# Reading a nanobody interface on a hemerythrin domain

The target is a hemerythrin domain-containing protein from Sporosarcina, and the sequence used here may be just one domain of it. The binding site is mostly helical, mixing aromatic and aliphatic side chains with charged ones.

Target sequence: MKSTYDDELPAIDVLKNEHNFLSKLMGSWHTAVLGFRSNRYSPAEGREVWQSLRRQIMEFIGPFRNHTEKEEEFLYPLLVKNAETERDLFAIKKVKEEHARILAGIEFLLQYSYEDINNMTLVELKAIAKDAGKLFDLMTAHFNKEETLLFPKVLNTLRSPEQQQLFNDVYTSII

The binder is a 113-residue nanobody (VHH), numbered sequentially along its chain rather than by an antibody scheme.

Starting nanobody: QVQLQESGGGLVQPGGSLRLSCAASGTGAKLGFMGWYRQAPGKERELVASISHLDVLFYAESVEGRFTISRDNVKNTLYLQMNSLKPEDTAMYYCRDLLTGSWGQGTQVTVSS

Co-folded model of the target and the binder:
Amino acid sequence: MKSTYDDELPAIDVLKNEHNFLSKLMGSWHTAVLGFRSNRYSPAEGREVWQSLRRQIMEFIGPFRNHTEKEEEFLYPLLVKNAETERDLFAIKKVKEEHARILAGIEFLLQYSYEDINNMTLVELKAIAKDAGKLFDLMTAHFNKEETLLFPKVLNTLRSPEQQQLFNDVYTSII
Amino acid sequence: QVQLQESGGGLVQPGGSLRLSCAASGTGAKLGFMGWYRQAPGKERELVASISHLDVLFYAESVEGRFTISRDNVKNTLYLQMNSLKPEDTAMYYCRDLLTGSWGQGTQVTVSS
Repeated sequence: MKSTYDDELPAIDVLKNEHNFLSKLMGSWHTAVLGFRSNRYSPAEGREVWQSLRRQIMEFIGPFRNHTEKEEEFLYPLLVKNAETERDLFAIKKVKEEHARILAGIEFLLQYSYEDINNMTLVELKAIAKDAGKLFDLMTAHFNKEETLLFPKVLNTLRSPEQQQLFNDVYTSII
Repeated sequence: QVQLQESGGGLVQPGGSLRLSCAASGTGAKLGFMGWYRQAPGKERELVASISHLDVLFYAESVEGRFTISRDNVKNTLYLQMNSLKPEDTAMYYCRDLLTGSWGQGTQVTVSS
């Protein structure tokens, strides 16, 4: 008797729960970005909102890096080893490239210091907020891509001992 | 350290077009988060367009729909295509690395009325 996806994929449950946690961390991030887009803030208000956004991004990057490192170290190599098509290999390559792109974007935004933000005009704050909005969209699309294209292949292509090993590896560093 | 040099400014009639270039050079030069600023006589420098390392484009309301920012990462060159120019666009135009704060020397754009 074969088990259903939900009954036997605790590794995927860990990784999906991490996506949910990271998405919740991004929630107030998105609200701030929309406020800048709608011209809601005075210059002083915009700086204060951006300082709060900066702190939220700082809280996000560590858990995100830990999550992506687990995928790159443990999940992706098993998917590559068991890949059935060149299309599968290409999809894995693309999502791995997205990790680097998103991390670089977050690190770039975090190079603006507290004092840098306090010296920005409202127009400059809106410009970097638009960049943060793009990162939000990229991360959302990235999580969806993994959950629809890659995670199902754990059940479909990995052998049972590999699935168990994946769980042990990703469970060790729950974010 | 990145050095930035603008070119392409000049005198143009209202409704005309110009294309500005900003060449980046120096050890490890990369066009990460870049912007075009302008400074009209008696006014402060203002951001008119930017392009992020994610290719996110931003335009000030006064230039949206008329100006287009772009870059060529192979040539390490930032561009500003300026169409439908107005006398109000008359200014010294500067490129800037928005992370390091580095400025170019500027190129004058004059739109005669």

Nothing here is measured: every structure and every effect on binding is a computed prediction.

At the start, the nanobody's CDR2 lies across the target from R101 to L138, with its S52 hydrogen bonding to target D131. Framework Y37 hydrogen bonds to target E124, which also forms a salt bridge with R96 of CDR3. F33 of CDR1 and L99 of CDR3 meet target F108. Each variant is built on, and compared with, the best design so far. All mutations are in the nanobody.

## CDR2 and its neighbouring loops

The binding prediction for S50->W + L54->Q is a large loss. In CDR2, S50 only grazes target A127, while L54 rests against target R101, L135 and L138. The variant has no reliable pose, so its new contacts are unknown. Tryptophan may crowd the interface, and glutamine may suit a leucine-lined patch poorly, but their effects cannot be separated.

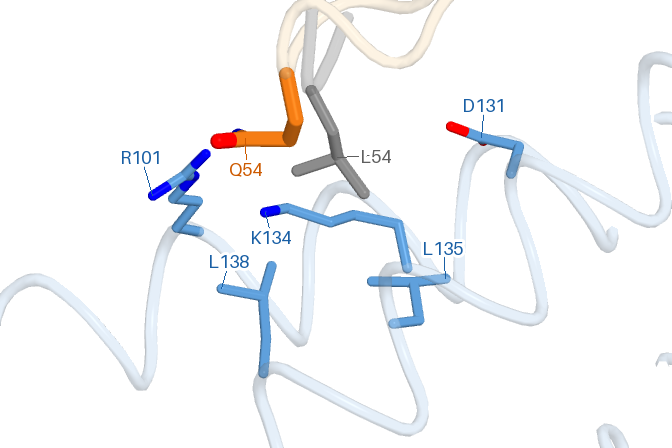
L54->Q laid onto the earlier pose near target R101, D131, K134, L135 and L138, with the old side chain gray, the new one orange and target residues blue. Each close-up shows one of several predicted models, with close polar atoms joined by dashes; the text goes by what most predictions agree on, which may be fewer bonds.

S50->M alone is predicted to weaken binding. Methionine settles against target A127, which serine only brushes, and nanobody H53 gains contact with target A104. The added contacts do not explain the loss, though both substitutions at position 50 are consistent with a preference for a small side chain.

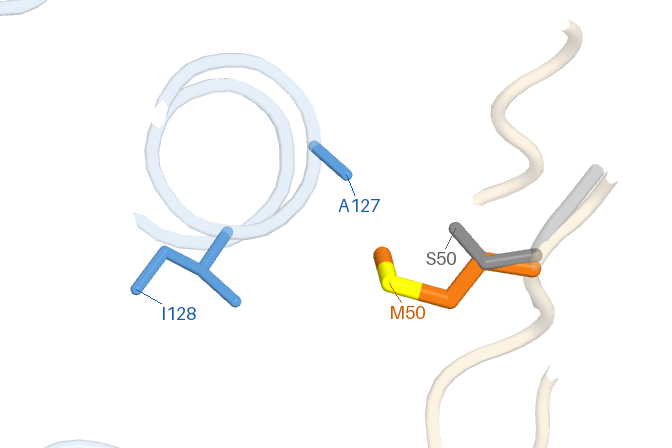
S50->M beside target A127 and I128.

If L57->Y + L98->I is tested, it is expected to come out behind the best design so far. Position 57 hydrogen bonds to target K130 through its backbone, and tyrosine keeps that bond. In CDR3, isoleucine replaces L98's backbone hydrogen bond to target Y112 with simple packing, while nanobody S52 loses its packing on target D131. Either mutation could be responsible.

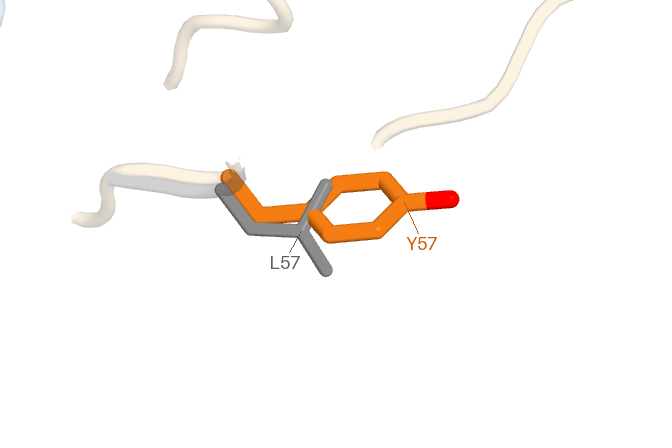
L57->Y, with no target residue close enough to draw.

When L54->A + F58->L is modelled, the complex is greatly destabilized. F58, also in CDR2, normally spreads over target V123, K126, A127 and K130. No dependable pose emerges. Both mutations shrink hydrophobic side chains, which plausibly leaves too little surface buried.

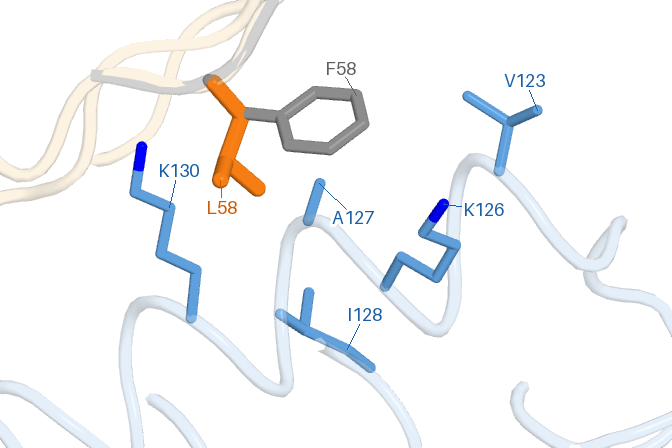
F58->L laid onto the earlier pose near target V123, K126, A127, I128 and K130.

Built into the best design so far, F58->W + L99->R loosens predicted binding sharply. The pose is again uncertain. Tryptophan enlarges the ring that lies beside target K126 and K130, while arginine brings charge to where L99 meets target F108 and Q111. Poor fit at either place could account for the result.

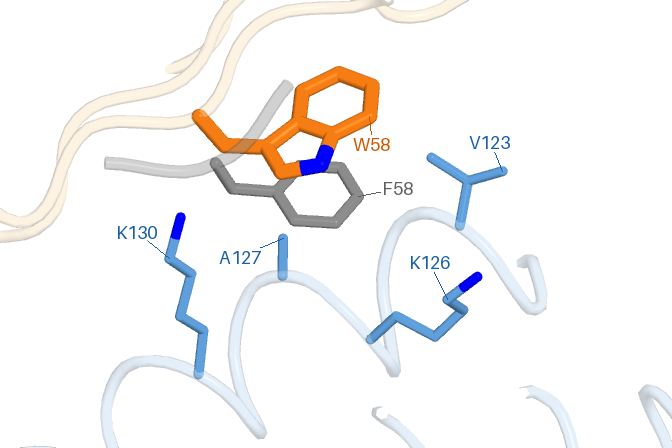
F58->W with target V123, K126, A127 and K130.

With F33->A + L54->H, the nanobody is a far looser binder in the model. Alanine removes the CDR1 ring that touches target F108, I128 and D131, and histidine puts a polar ring where leucine meets target L135 and L138. The variant cannot be placed with confidence, and neither mutation can be singled out.

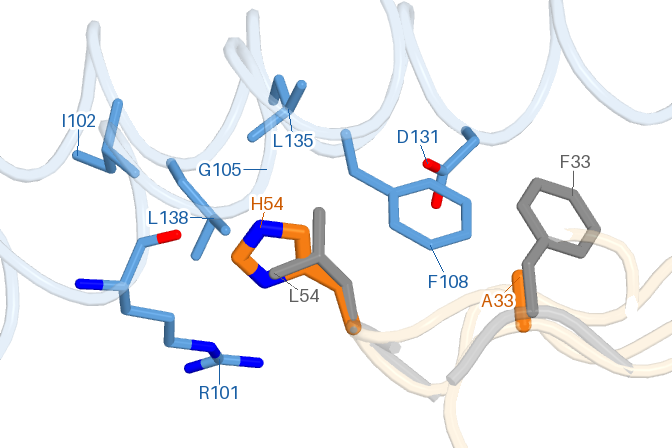
L54->H + F33->A laid onto the earlier pose near target R101, I102, G105, F108, D131, L135 and L138.

## The helix bearing target A127, K130 and D131

The computed result for V56->Q is a loss. This CDR2 valine sits against target K130, D131 and K134. Glutamine keeps the lysine contacts but leaves D131, which nanobody L54 now touches. Lysine has a long hydrocarbon stem beneath its charge, so a compact nonpolar residue may fit here better than a flexible polar one.

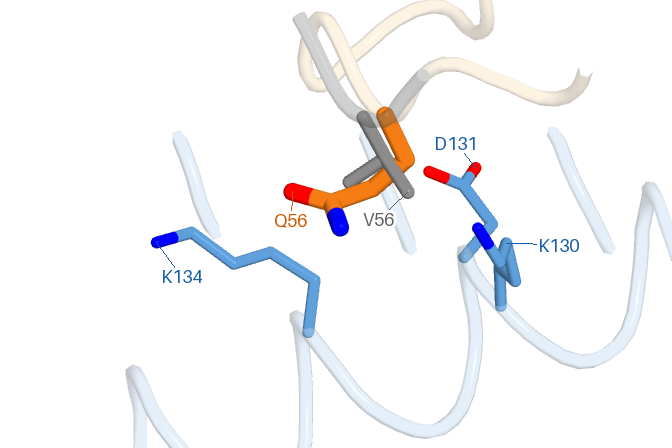
V56->Q among target K130, D131 and K134.

F58->N weakens modelled binding. Asparagine still touches target A127 and K130, and hydrogen bonds to the latter, but no longer reaches target V123 or K126. Nanobody L57 loses its backbone bond to K130, while F33 picks up target A127. The new hydrogen bond apparently cannot repay the lost bond and the ring's broad coverage.

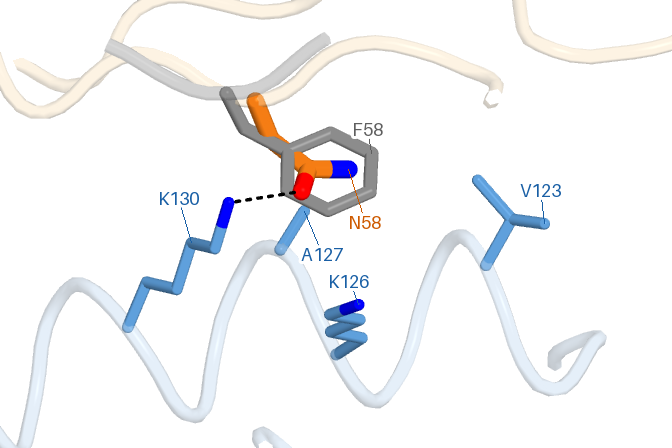
F58->N with target V123, K126, A127 and K130.

G32->D + F58->V is expected to finish far behind the best design so far. G32 in CDR1 has no steady contact with the target, and the variant gives no trustworthy pose. Valine probably covers less of the helix than phenylalanine, in keeping with the other losses involving position 58, but the new negative charge may also contribute.

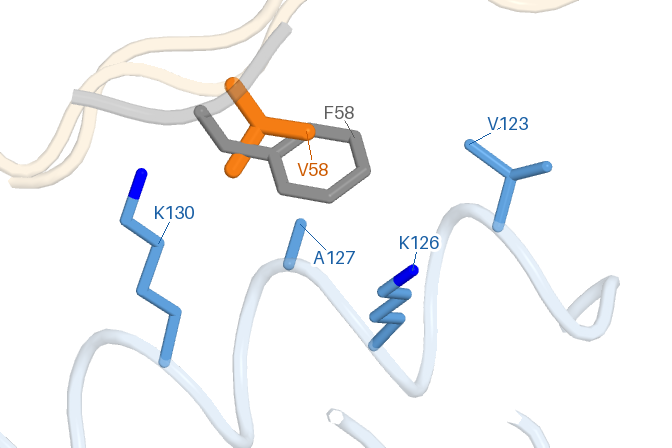
F58->V with target V123, K126, A127 and K130.

Modelling S52->T destabilizes the complex. Threonine keeps the hydrogen bond to target D131 and adds packing on target A127. Elsewhere, nanobody F33 gains target E124 and A127, and L54 gains a backbone bond to D131. However, framework Y37 and L47 lose their packing on E124, and L57 loses its bond to target K130. A single added methyl group seems to shift how the nanobody sits.

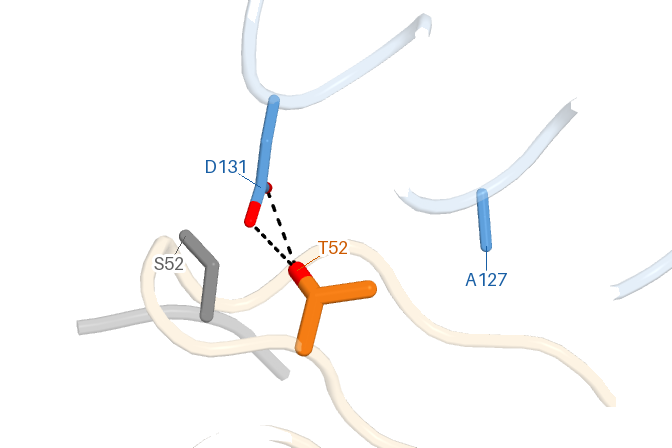
S52->T beside target A127 and D131.

## Around target F108 and R101

Introducing G32->N tightens predicted binding. Where glycine makes no lasting contact, asparagine packs against target F108. Nanobody L99 also shifts from target Q111 to Y112. A flat, neutral amide can lie against an aromatic ring, which may explain the gain. The earlier aspartate came with a second mutation, so it offers no clean comparison. G32->N is carried forward.

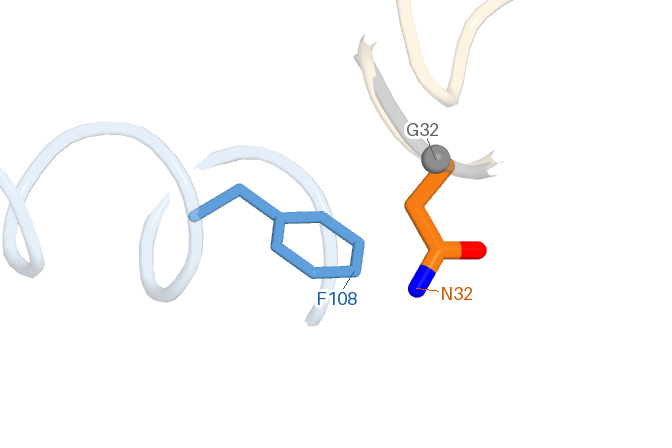
G32->N next to target F108.

With L54->P, the model gives a much looser binder than the best design so far. Leucine here contacts target R101, K134, L135 and L138, whereas the proline variant has no credible pose. This result isolates position 54. Proline both shortens the side chain and constrains the backbone, so lost packing and a distorted loop are both plausible causes.

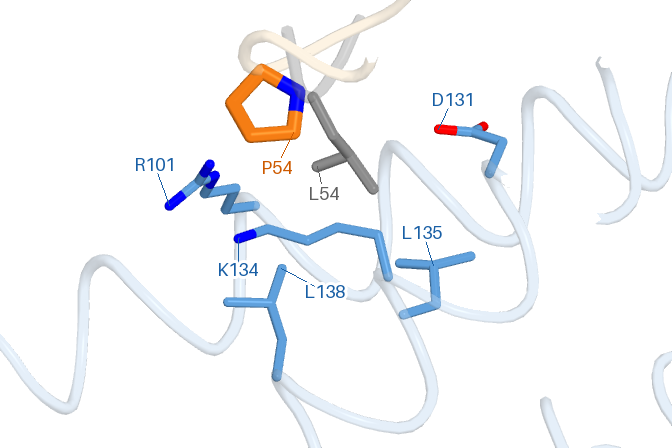
L54->P laid onto the earlier pose near target R101, D131, K134, L135 and L138.

The prediction for H53->Y is a gain. This CDR2 histidine touches target F108, and tyrosine keeps that contact while extending to target A104. Small residues such as target A104 and G105 leave a shallow surface on a helix, which the larger ring probably covers better. H53->Y joins G32->N in the best design so far.

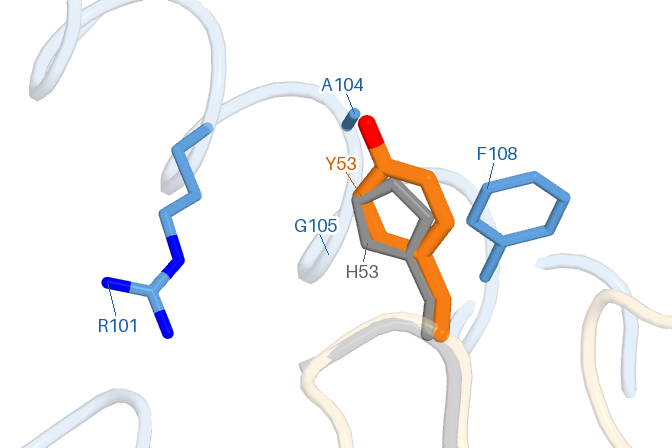
H53->Y with target R101, A104, G105 and F108.

L99->T is computed to weaken binding. Both side chains touch target F108, so the contacts alone do not account for the difference. Threonine is shorter and more polar, and may make a poorer partner for the ring.

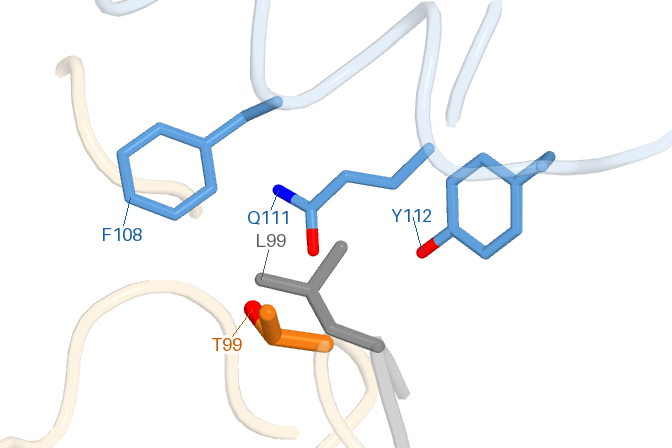
L99->T near target F108, Q111 and Y112.

If tested, L54->Y + L57->I is predicted to fall well behind the best design so far, with no reliable pose. Tyrosine may be too bulky for leucine's place among target R101, K134, L135 and L138. Isoleucine branches close to the backbone that bonds to target K130, and could disturb it. The two effects remain entangled.

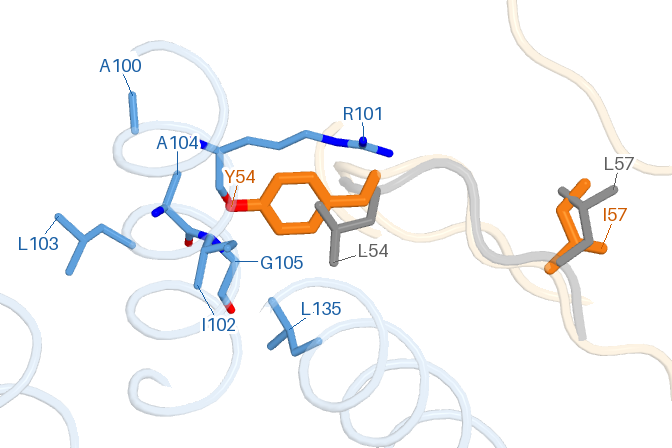
L54->Y + L57->I laid onto the earlier pose near target A100, R101, I102, L103, A104, G105 and L135.

## CDR3 and CDR1 near target Y112

When L99->W is modelled, the complex is strongly destabilized. Tryptophan touches target Q111 as well as F108, nanobody F33 gains target Y112, and L54 gains a backbone bond to target R101. Yet L98 loses its backbone bond to Y112, and Y37 its packing on target E124. The big ring may push the interface out of alignment. Together with threonine and arginine, it suggests that position 99 prefers a medium-sized hydrophobic residue.

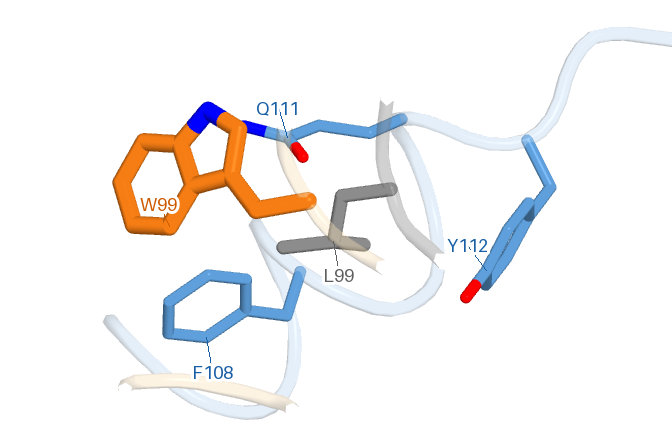
L99->W near target F108, Q111 and Y112.

Placed in the best design so far, L98->R leaves predicted binding about the same. The backbone bond to target Y112 gives way to glancing contacts with target Y112, E124, A127 and I128, with no salt bridge to the glutamate. Nanobody F33 trades target I128 for L109 and Y112, and Y53 gains target G105. These changes seem to balance, and the mutation is not kept.

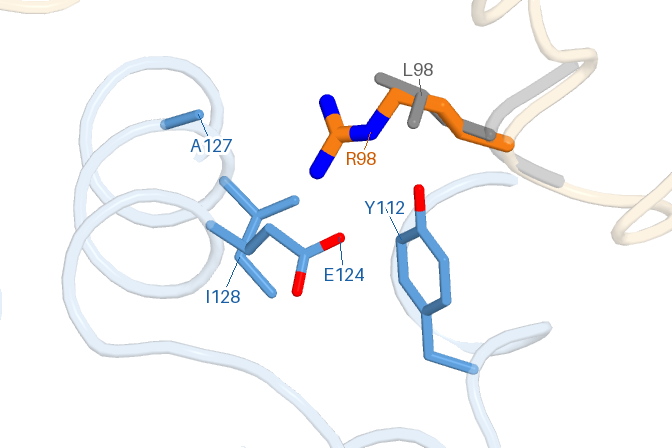
L98->R among target Y112, E124, A127 and I128.

With F33->N + G101->K, the nanobody is predicted to bind more tightly than the best design so far. Position 33 exchanges packing on target I128 for a hydrogen bond to target Y112. In CDR3, G101 has no steady contact, whereas lysine packs on target D116 and forms a salt bridge with it. Nanobody Y53 gains target G105, and L98 now packs on Y112 instead of bonding to it. Both new polar pairings are chemically sensible, but neither mutation can claim the gain alone. Both are kept.

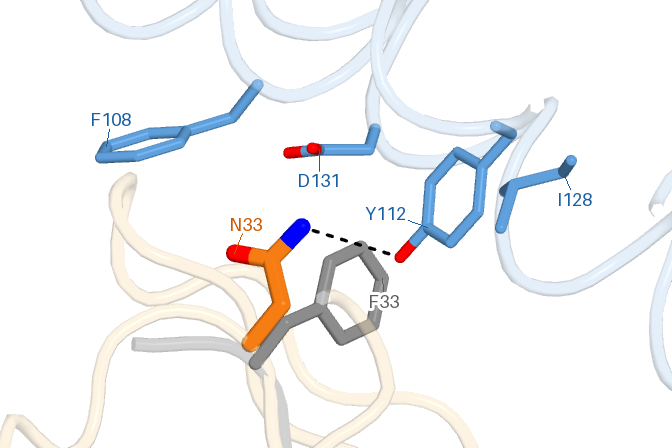
F33->N with target F108, Y112, I128 and D131.

## The assembled interface

The best design overall carries G32->N + F33->N + H53->Y + G101->K. It is predicted to bind far better than the starting nanobody, and its modelled interface is a confident one.

Final nanobody: QVQLQESGGGLVQPGGSLRLSCAASGTGAKLNNMGWYRQAPGKERELVASISYLDVLFYAESVEGRFTISRDNVKNTLYLQMNSLKPEDTAMYYCRDLLTKSWGQGTQVTVSS

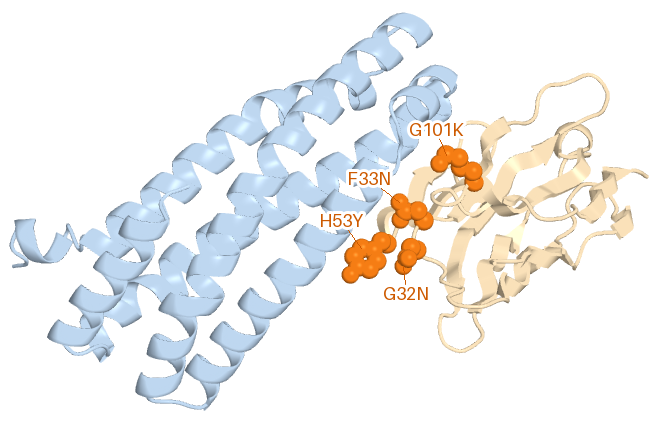
The whole final complex, with the target pale blue, the nanobody pale orange and side chains that differ from the start as orange spheres.

## What this target wants from a binder

The predictions favor keeping the core of CDR2. Nanobody L54 supplies a medium-sized aliphatic side chain for target L135 and L138, beside R101 and K134. F58 spreads a phenyl ring over target V123, K126, A127 and K130. Every variant that alters either position fares worse, although only L54->P and F58->N isolate the effect. Nanobody V56 is best left compact and nonpolar, and serine is favored at 50 and at 52, where it bonds to target D131. The backbone bond from nanobody L57 to target K130 remains, as do the contacts of Y37, L47 and R96 with target E124, though those three residues are never varied.

Around target F108, the predictions favor asparagine at nanobody position 32, tyrosine at 53 and leucine at 99. They also favor, as a pair, asparagine at 33 to bond with target Y112 and lysine at 101 to meet target D116. Nanobody position 98 tolerates arginine without benefit.

The predictions argue against extra bulk at nanobody positions 50, 52 and 99, proline at 54, and polar replacements at 56, 58 and 99. An added contact is no guarantee of improvement, especially when it comes at the expense of existing contacts with target E124 or K130.